User: The target is a DUF4325 domain-containing protein from Methanimicrococcus sp. Hf6: MIIKATNHFKTGYSVEDSDILSNLIDSALANGEEKIIIDFTGIVDYCPAFFRFALTHRLEDMTREKYDERFRLIGLSELGKGAYKLTYDNMVSHYSLSPKARRELEKKLEELVQEYLY

The starting design is a 92-residue minibinder: MSRERLLLRVLILVFKAAIKEAEENGNEVSDEVLEILEEAKEVANGDNDDEIYSRTHKGLFQALDDFLEENGLDEEEWKELMDNLAYYMETR

Here is the predicted structure of the unmutated complex.
Amino acid sequence: MIIKATNHFKTGYSVEDSDILSNLIDSALANGEEKIIIDFTGIVDYCPAFFRFALTHRLEDMTREKYDERFRLIGLSELGKGAYKLTYDNMVSHYSLSPKARRELEKKLEELVQEYLY
Amino acid sequence: MSRERLLLRVLILVFKAAIKEAEENGNEVSDEVLEILEEAKEVANGDNDDEIYSRTHKGLFQALDDFLEENGLDEEEWKELMDNLAYYMETR
């Protein structure tokens, strides 16, 4: 199955557009699609959070091998490739953390939030 | 707060931290960069449509990307921090 991004959304950075893509992927999976190709040709602006909200969060619920078999992204600009790789690698690394290491990471993130919010 | 406003606030936080590190490394931060950041803070602190938060986030992210490269900061590490913070703050 191929999802043509420009048929459905305009950006690779907005939360609204990431929700549109996530819903398209969820529908494809519910219909039994085993391979989903997402064609980003024509999308020019990206951020990592877009890919996290739409796609790479699914690494929480499946193995990396199954994820790589099921999802393929084509037509990304160099900016898009970098943004995708960053969140993909981060999600793979994140699920390698022990529970203790995860708690330590979250503590550091909360400390940073407190420093700059107050 | 909307997810769009939250993402903008996370990016502002990361950019402020990156500026501090660049200054500690001996780099001078341009007035243009500081003005871009102040304009983003005004948007984030105001009551705006989500589209305005998203467009501001896009522009600020591009400015951060340029800033990291220009100041010899590790783009991968800083963008990874941003991604972790966005996820953490949305889920807490």
């Amino acid at each position: 199955m191929i999802i043509k991004a420009t048929n459905h959304f305009k950006t690779g950075y907005s939360v609204e557009d990431s929700d549109i893509l996530s819903n398209l992927i969820d529908s494809a999976l519910a219909n039994g699609e085993e391979k989903i190709i997402i064609d980003f040709t024509g999308i020019v602006d990206y951020c990592p959070a877009f890919f996290r909200f739409a796609l790479t969060h699914r690494l929480e619920d499946m193995t990396r091998e199954k994820y790589d078999e099921r999802f393929r992204l084509i037509g990304l600009s160099e900016l898009g490739k970098g943004a995708y790789k960053l969140t993909y690698d981060n999600m793979v690394s994140h699920y390698s953390l022990s529970p203790k290491a995860r708690r330590e990471l979250e503590k550091k993130l909360e400390e940073l939030v407190q420093e700059y919010l107050y | 707060m909307s997810r769009e406003r939250l993402l903008l606030r996370v990016l502002i936080l990361v950019f402020k931290a990156a500026i501090k590190e660049a200054e500690e490394n001996g780099n001078e931060v341009s007035d243009e960069v500081l003005e871009i950041l102040e304009e983003a803070k005004e948007v984030a602190n105001g009551d705006n449509d989500d589209e305005i938060y998203s467009r501001t986030h896009k522009g600020l992210f591009q400015a951060l990307d340029d800033f990291l490269e220009e100041n010899g900061l590790d783009e991968e590490e800083w963008k990874e921090l941003m991604d972790n913070l966005a996820y953490y703050m949305e889920t807490r």

Where do they meet?

Expert: Binder helix 1 lies against target V15, A49, F53 and Y116, helix 3 meets target Y13 and D45, and helix 4 runs across target R52, N90 and L109 to V113. All structures and outcomes here are computed, not measured. Each mutant is compared with the template, the best design so far.

User: Up, down or flat: how do the binder mutations A17I, S54A and K58F together affect binding?

Expert: Up, by a large predicted margin. In helix 3, F58 gives up the lysine's salt bridge to target D45 but lies against target Y13, D45, Y46 and C47, while A54 settles closer to target Y13 and S14. In helix 1, I17 only grazes target L112 and Y116. Better nonpolar packing may explain the gain, though no single mutation can take the credit. This mutant becomes the template.

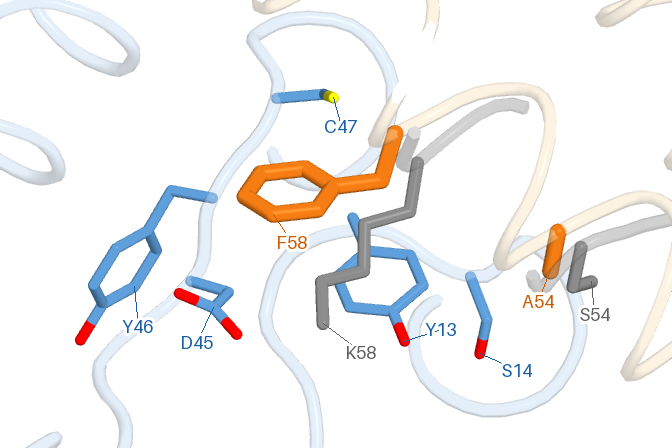
K58F and S54A near target Y13, S14, D45, Y46 and C47, with old side chains gray, new ones orange and target residues blue. Here and below, any dashes link polar atoms that lie close in one sampled model; the text counts only contacts that most of the models share.

User: Might E4Q be expected to bind the target more poorly?

Expert: No; it should bind better. Near the start of helix 1, glutamine keeps the glutamate's packing and backbone hydrogen bond at target V15, while dropping contacts with target S14 and E16. Fewer contacts hardly explain a gain, but shedding a negative charge near target E16 and D19 might. Q4 joins the template.

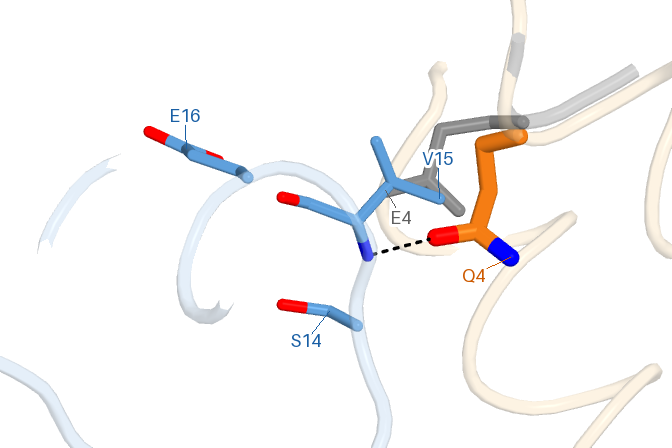
E4Q beside target S14, V15 and E16.

User: Is Q4S likely to strengthen binding?

Expert: No, it probably weakens it greatly. Serine loses the hydrogen bond to the target V15 backbone and scarcely reaches that residue. Glutamate and glutamine both make the bond, so length seems to matter as well as polarity. The template keeps Q4.

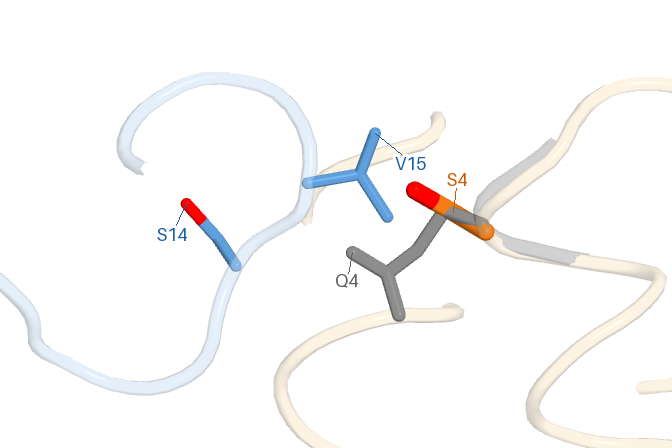
Q4S beside target S14 and V15.

User: Is binding preserved, improved or reduced following Y87M?

Expert: Improved, the prediction says. In helix 4, tyrosine lies against target R52 and H57 and hydrogen-bonds to target E60. Methionine stays with R52 but otherwise meets target M91 and H94, which its flexible, nonpolar chain may fit more easily. Binder E90 also gains a salt bridge to target R52. M87 is carried forward.

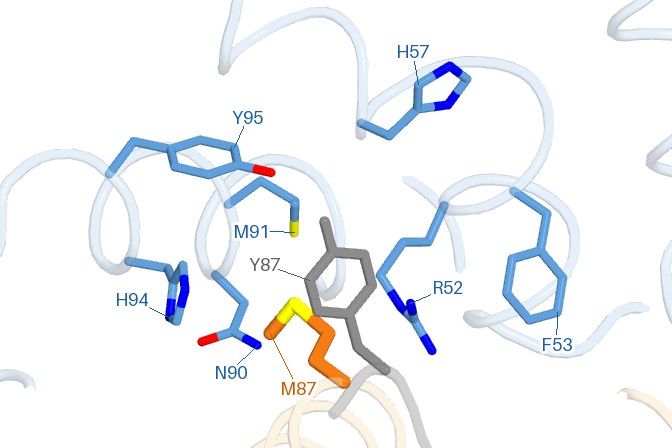
Y87M among target R52, H57, M91 and H94.

User: Assess whether A54F damages binding.

Expert: It does; predicted binding suffers badly, and the mutant has no reliable placement on the target. Binder A54 sits directly against target Y13 and S14, probably leaving room for alanine or serine but not a phenyl ring. A54 stays.

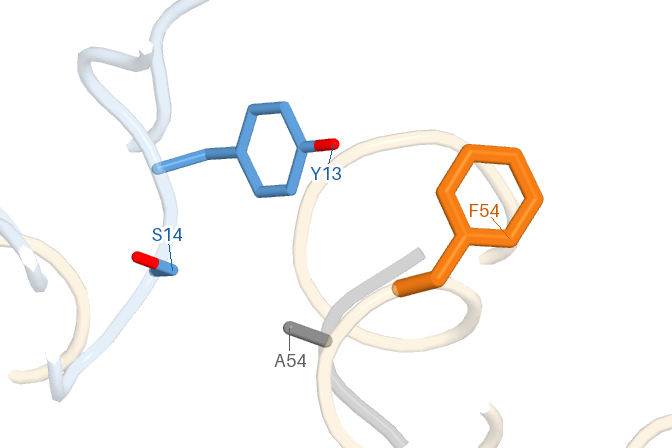
A54F beside target Y13 and S14, with the mutant laid onto the template's pose.

User: Does binding go up, down or stay flat with A54R, D83E and M87K?

Expert: Sharply down in the prediction, which finds no convincing complex. Arginine may crowd position 54, and lysine at 87 would bring positive charge toward target R52. Even the conservative D83E could disturb the aspartate's salt bridge to target R52 and hydrogen bond to target N90. These effects can't be separated, and the template stands.

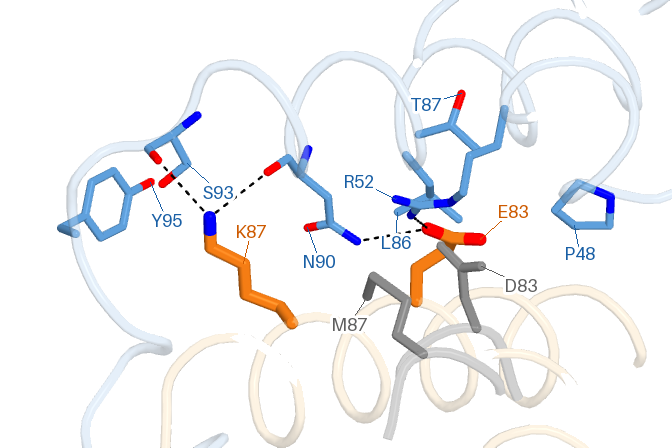
D83E and M87K near target R52, L86, T87 and N90.

User: Should we expect poorer binding from M82I?

Expert: Yes, poorer binding is expected. Binder M82 reaches from helix 4 to target P48, whereas the shorter, branched isoleucine makes no consistent contact. Helix 1 also loses contacts with target F53, V113 and Y116. Methionine's reach appears useful, and it is retained.

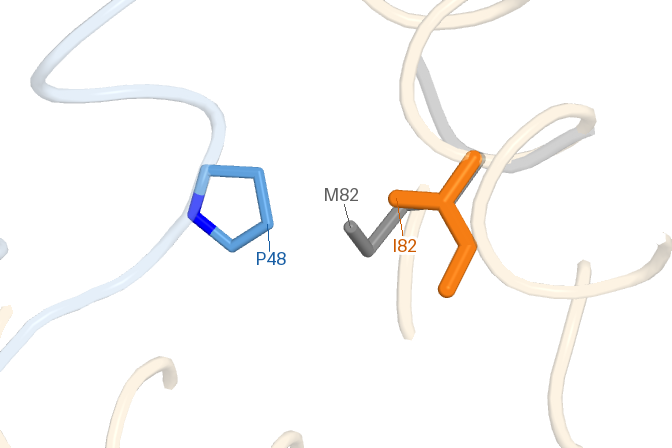
M82I beside target P48.

User: Are I17F, E76D and D83R together likely to strengthen binding?

Expert: No, they probably weaken it a great deal. R83 rests against target N90 and H94, without the aspartate's salt bridge to target R52 or hydrogen bond to N90. F17 keeps target L112 but loses Y116, and position 76 only brushes target L86 either way. The charge reversal near R52 is a plausible cause, though it isn't isolated. None is kept.

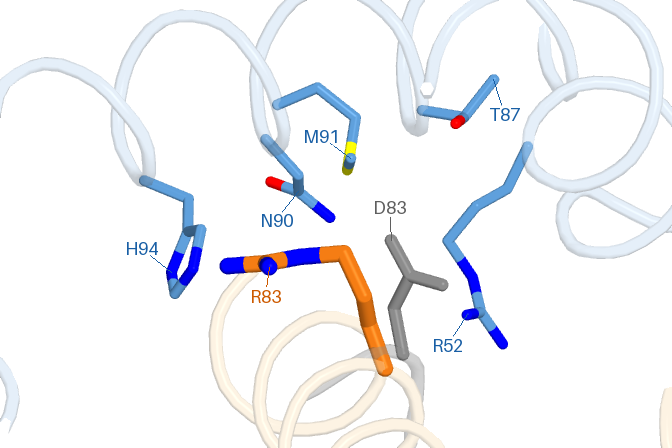
D83R near target R52, N90 and H94.

User: With Q4L, L7F and K20Y, is binding preserved, improved or reduced?

Expert: Greatly reduced, as modelled, with no dependable binding position. All three are in helix 1. Leucine cannot make Q4's hydrogen bond to target V15, phenylalanine may be too bulky where L7 meets target A49 and F53, and tyrosine cannot replace K20's salt bridge to target E115. Any could contribute. The template is unchanged.

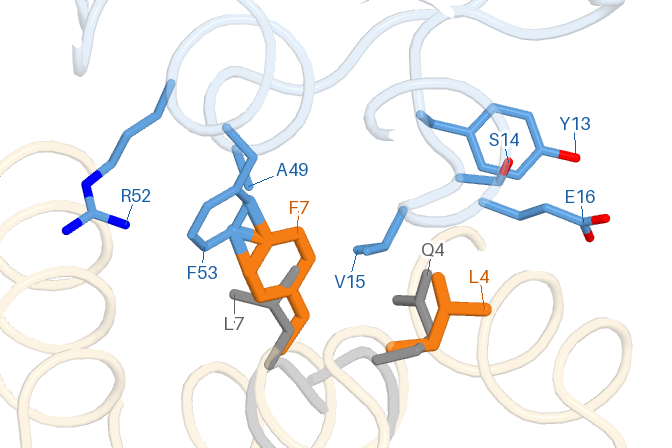
L7F and Q4L near target V15, A49 and F53.

User: Assess whether F58R harms binding.

Expert: It does; binding is predicted to suffer. Like phenylalanine, arginine lies against target Y13 and D45, and it adds the D45 salt bridge that the original lysine had. Elsewhere, binder R92 loses its bridge to target E110. The site seems to favor an aromatic ring over a charge pair, perhaps because exposed charges are already well served by water. F58 stays.

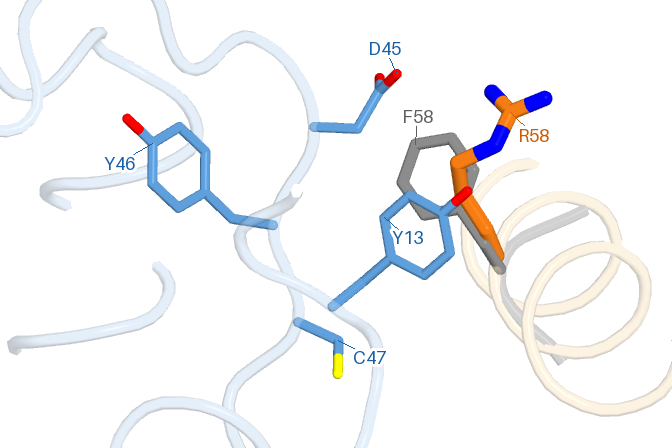
F58R near target Y13, D45, Y46 and C47.

User: Up, down or flat for K79F, E80H and M87D?

Expert: Down, by prediction. In helix 4, F79 touches target L86 as the lysine does, and H80 gains a hydrogen bond to that residue's backbone. D87 forms a salt bridge with target R52 but gives up methionine's packing on target M91 and H94. Binder D83 and Y88 also lose hydrogen bonds to target N90 and E110. The new polar contacts apparently don't cover the losses, so the template remains.

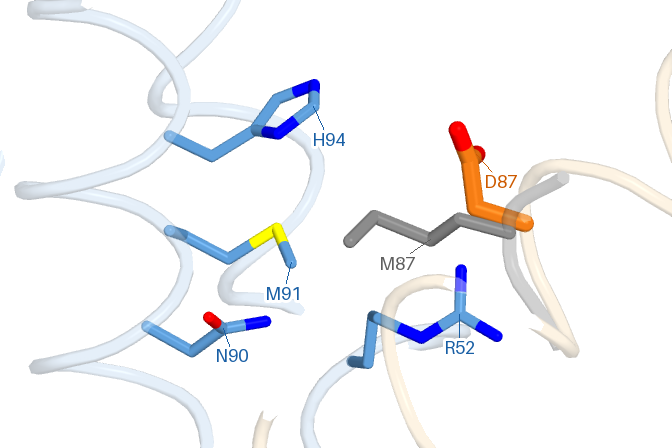
M87D near target R52, M91 and H94.

User: Might L85F be expected to bind more poorly?

Expert: Yes, far poorer binding is expected, and the mutant cannot be placed with confidence. Binder L85, in helix 4, rests on target L109. Phenylalanine is also hydrophobic, so its size or shape is the likely problem. Leucine is kept.

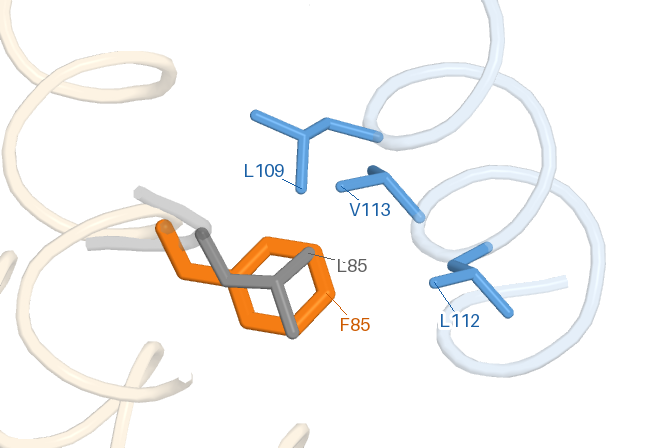
L85F near target L109, L112 and V113.

User: Is L81K likely to strengthen binding?

Expert: No, it probably weakens it severely, leaving no trustworthy pose. Binder L81 makes only glancing contact with target L109 and L112, so lost contacts explain little. A charge may be costly beside those leucines, or L81 may support the binder's own fold. The template keeps it.

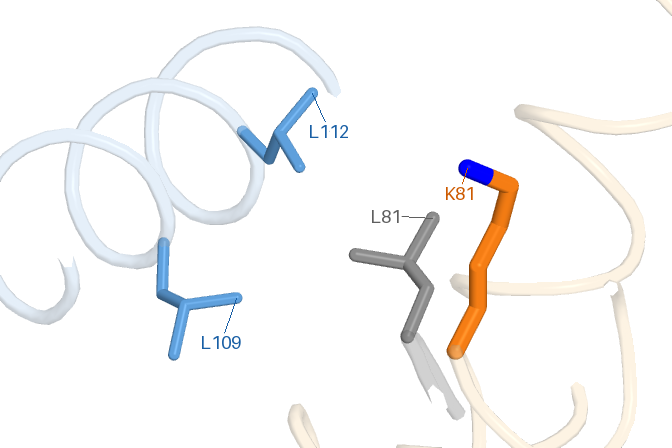
L81K beside target L109 and L112.

User: Is binding preserved, improved or reduced following A54F, E76D and M87F?

Expert: Heavily reduced in the prediction, with no settled arrangement of the two proteins. A54F does this alone, presumably by crowding target Y13 and S14. We therefore learn little about D76, or about whether F87 could replace methionine against target R52, M91 and H94. Nothing is carried forward.

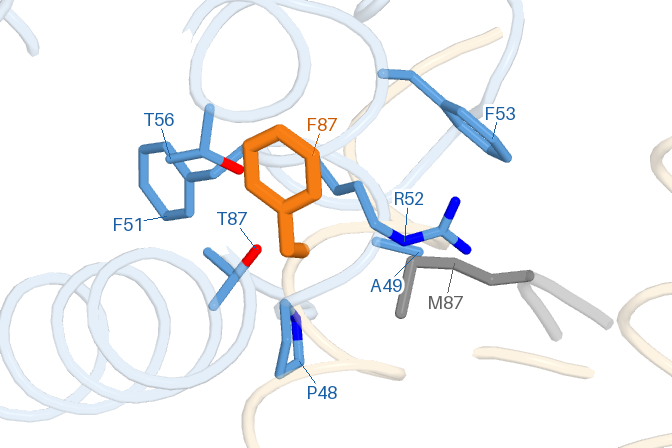
M87F near target R52, F53 and T87, with the mutant laid onto the template's pose.

User: Assess whether R3S, F61Y and L81R together damage binding.

Expert: They do; computed binding suffers greatly, and no credible complex emerges. Serine cannot keep R3's salt bridge to target D19, and R81 puts a positive charge where lysine is poorly tolerated. Y61 adds a hydroxyl to a helix 3 ring that lies on target C47 and P48, but its own effect can't be read here. The template stands.

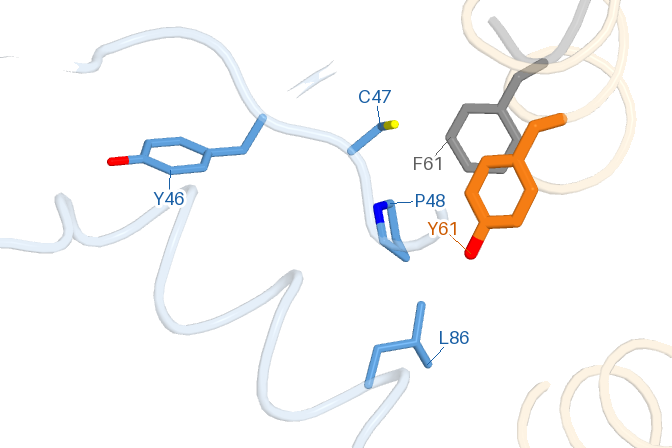
F61Y near target Y46, C47, P48 and L86.

User: Do L85V, M89R and E90V send binding up, down or leave it flat?

Expert: Far down, according to the prediction, which leaves the binder's position uncertain. V85 has less reach toward target L109, R89 puts a charge where methionine meets target V113, and V90 cannot form the salt bridge to target R52. Each could hurt helix 4's fit, and none is adopted.

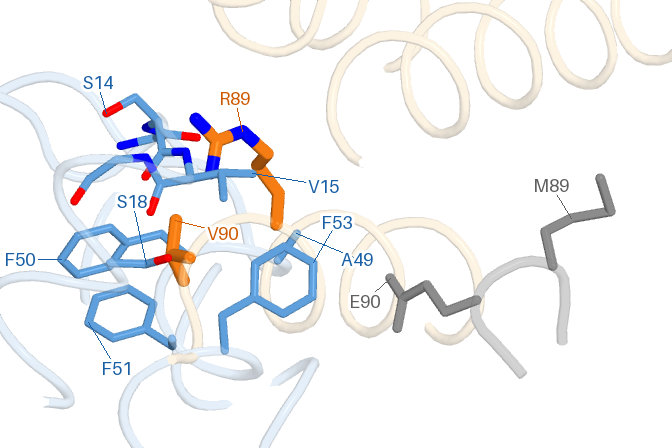
E90V and M89R with target V15, A49 and F53, the mutant laid onto the template's pose.

User: Might the mutant with L13A, F61Y and Q62L be expected to bind more poorly?

Expert: No; it should bind better. Binder Q62 has no consistent target contact, but L62 reaches target L79, as binder F58 now does too. Y61 keeps target C47 and P48, so tyrosine can be accommodated there. Binder A13 holds target Y116 and trades V113 for L117, while binder K20 loses Y116. Added hydrophobic packing around L79 may explain the gain, though the credit can't be divided. All three enter the template.

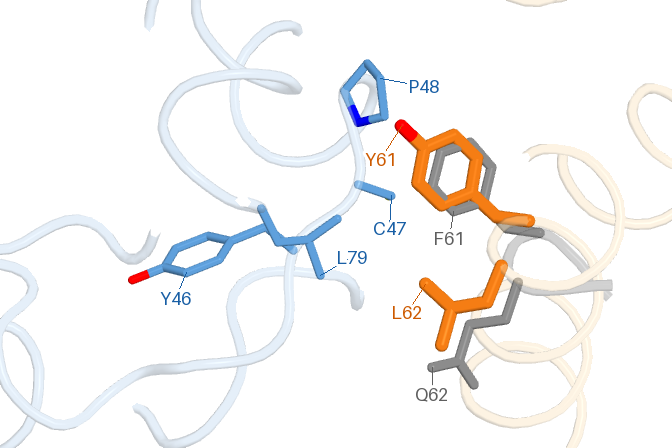
F61Y and Q62L near target Y46, C47, P48 and L79.

User: Which design is best overall?

Expert: That one, which is predicted to bind far better than the start, with a confidently modelled interface. It carries E4Q, L13A, A17I, S54A, K58F, F61Y, Q62L and Y87M: MSRQRLLLRVLIAVFKIAIKEAEENGNEVSDEVLEILEEAKEVANGDNDDEIYARTHFGLYLALDDFLEENGLDEEEWKELMDNLAMYMETR

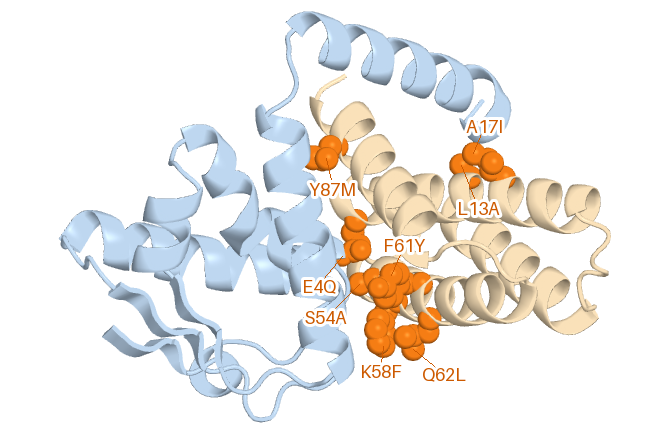
The whole final complex, with the target pale blue, the binder pale orange and side chains that differ from the start as orange spheres.

User: What does this target want from a binder?

Expert: The predictions favor closely fitted nonpolar packing with a few well-placed polar contacts. Single mutations give the clearest evidence. They favor glutamine at binder position 4 to reach the target V15 backbone, a small residue at 54 against target Y13 and S14, and phenylalanine at 58 beside target Y13 and D45. In helix 4 they favor leucines at 81 and 85 facing target L109 and L112, methionine at 82 for target P48, and methionine at 87 for target R52, M91 and H94.

With less direct support, they favor an aromatic at binder position 61 over target C47 and P48, leucine at 62 against target L79, and acids at 83 and 90 paired with target R52. They disfavor shortening 4 or 82, bulk at 54 or 85, positive charge at 81, and trading the nonpolar side chains at 58 or 87 for a salt bridge.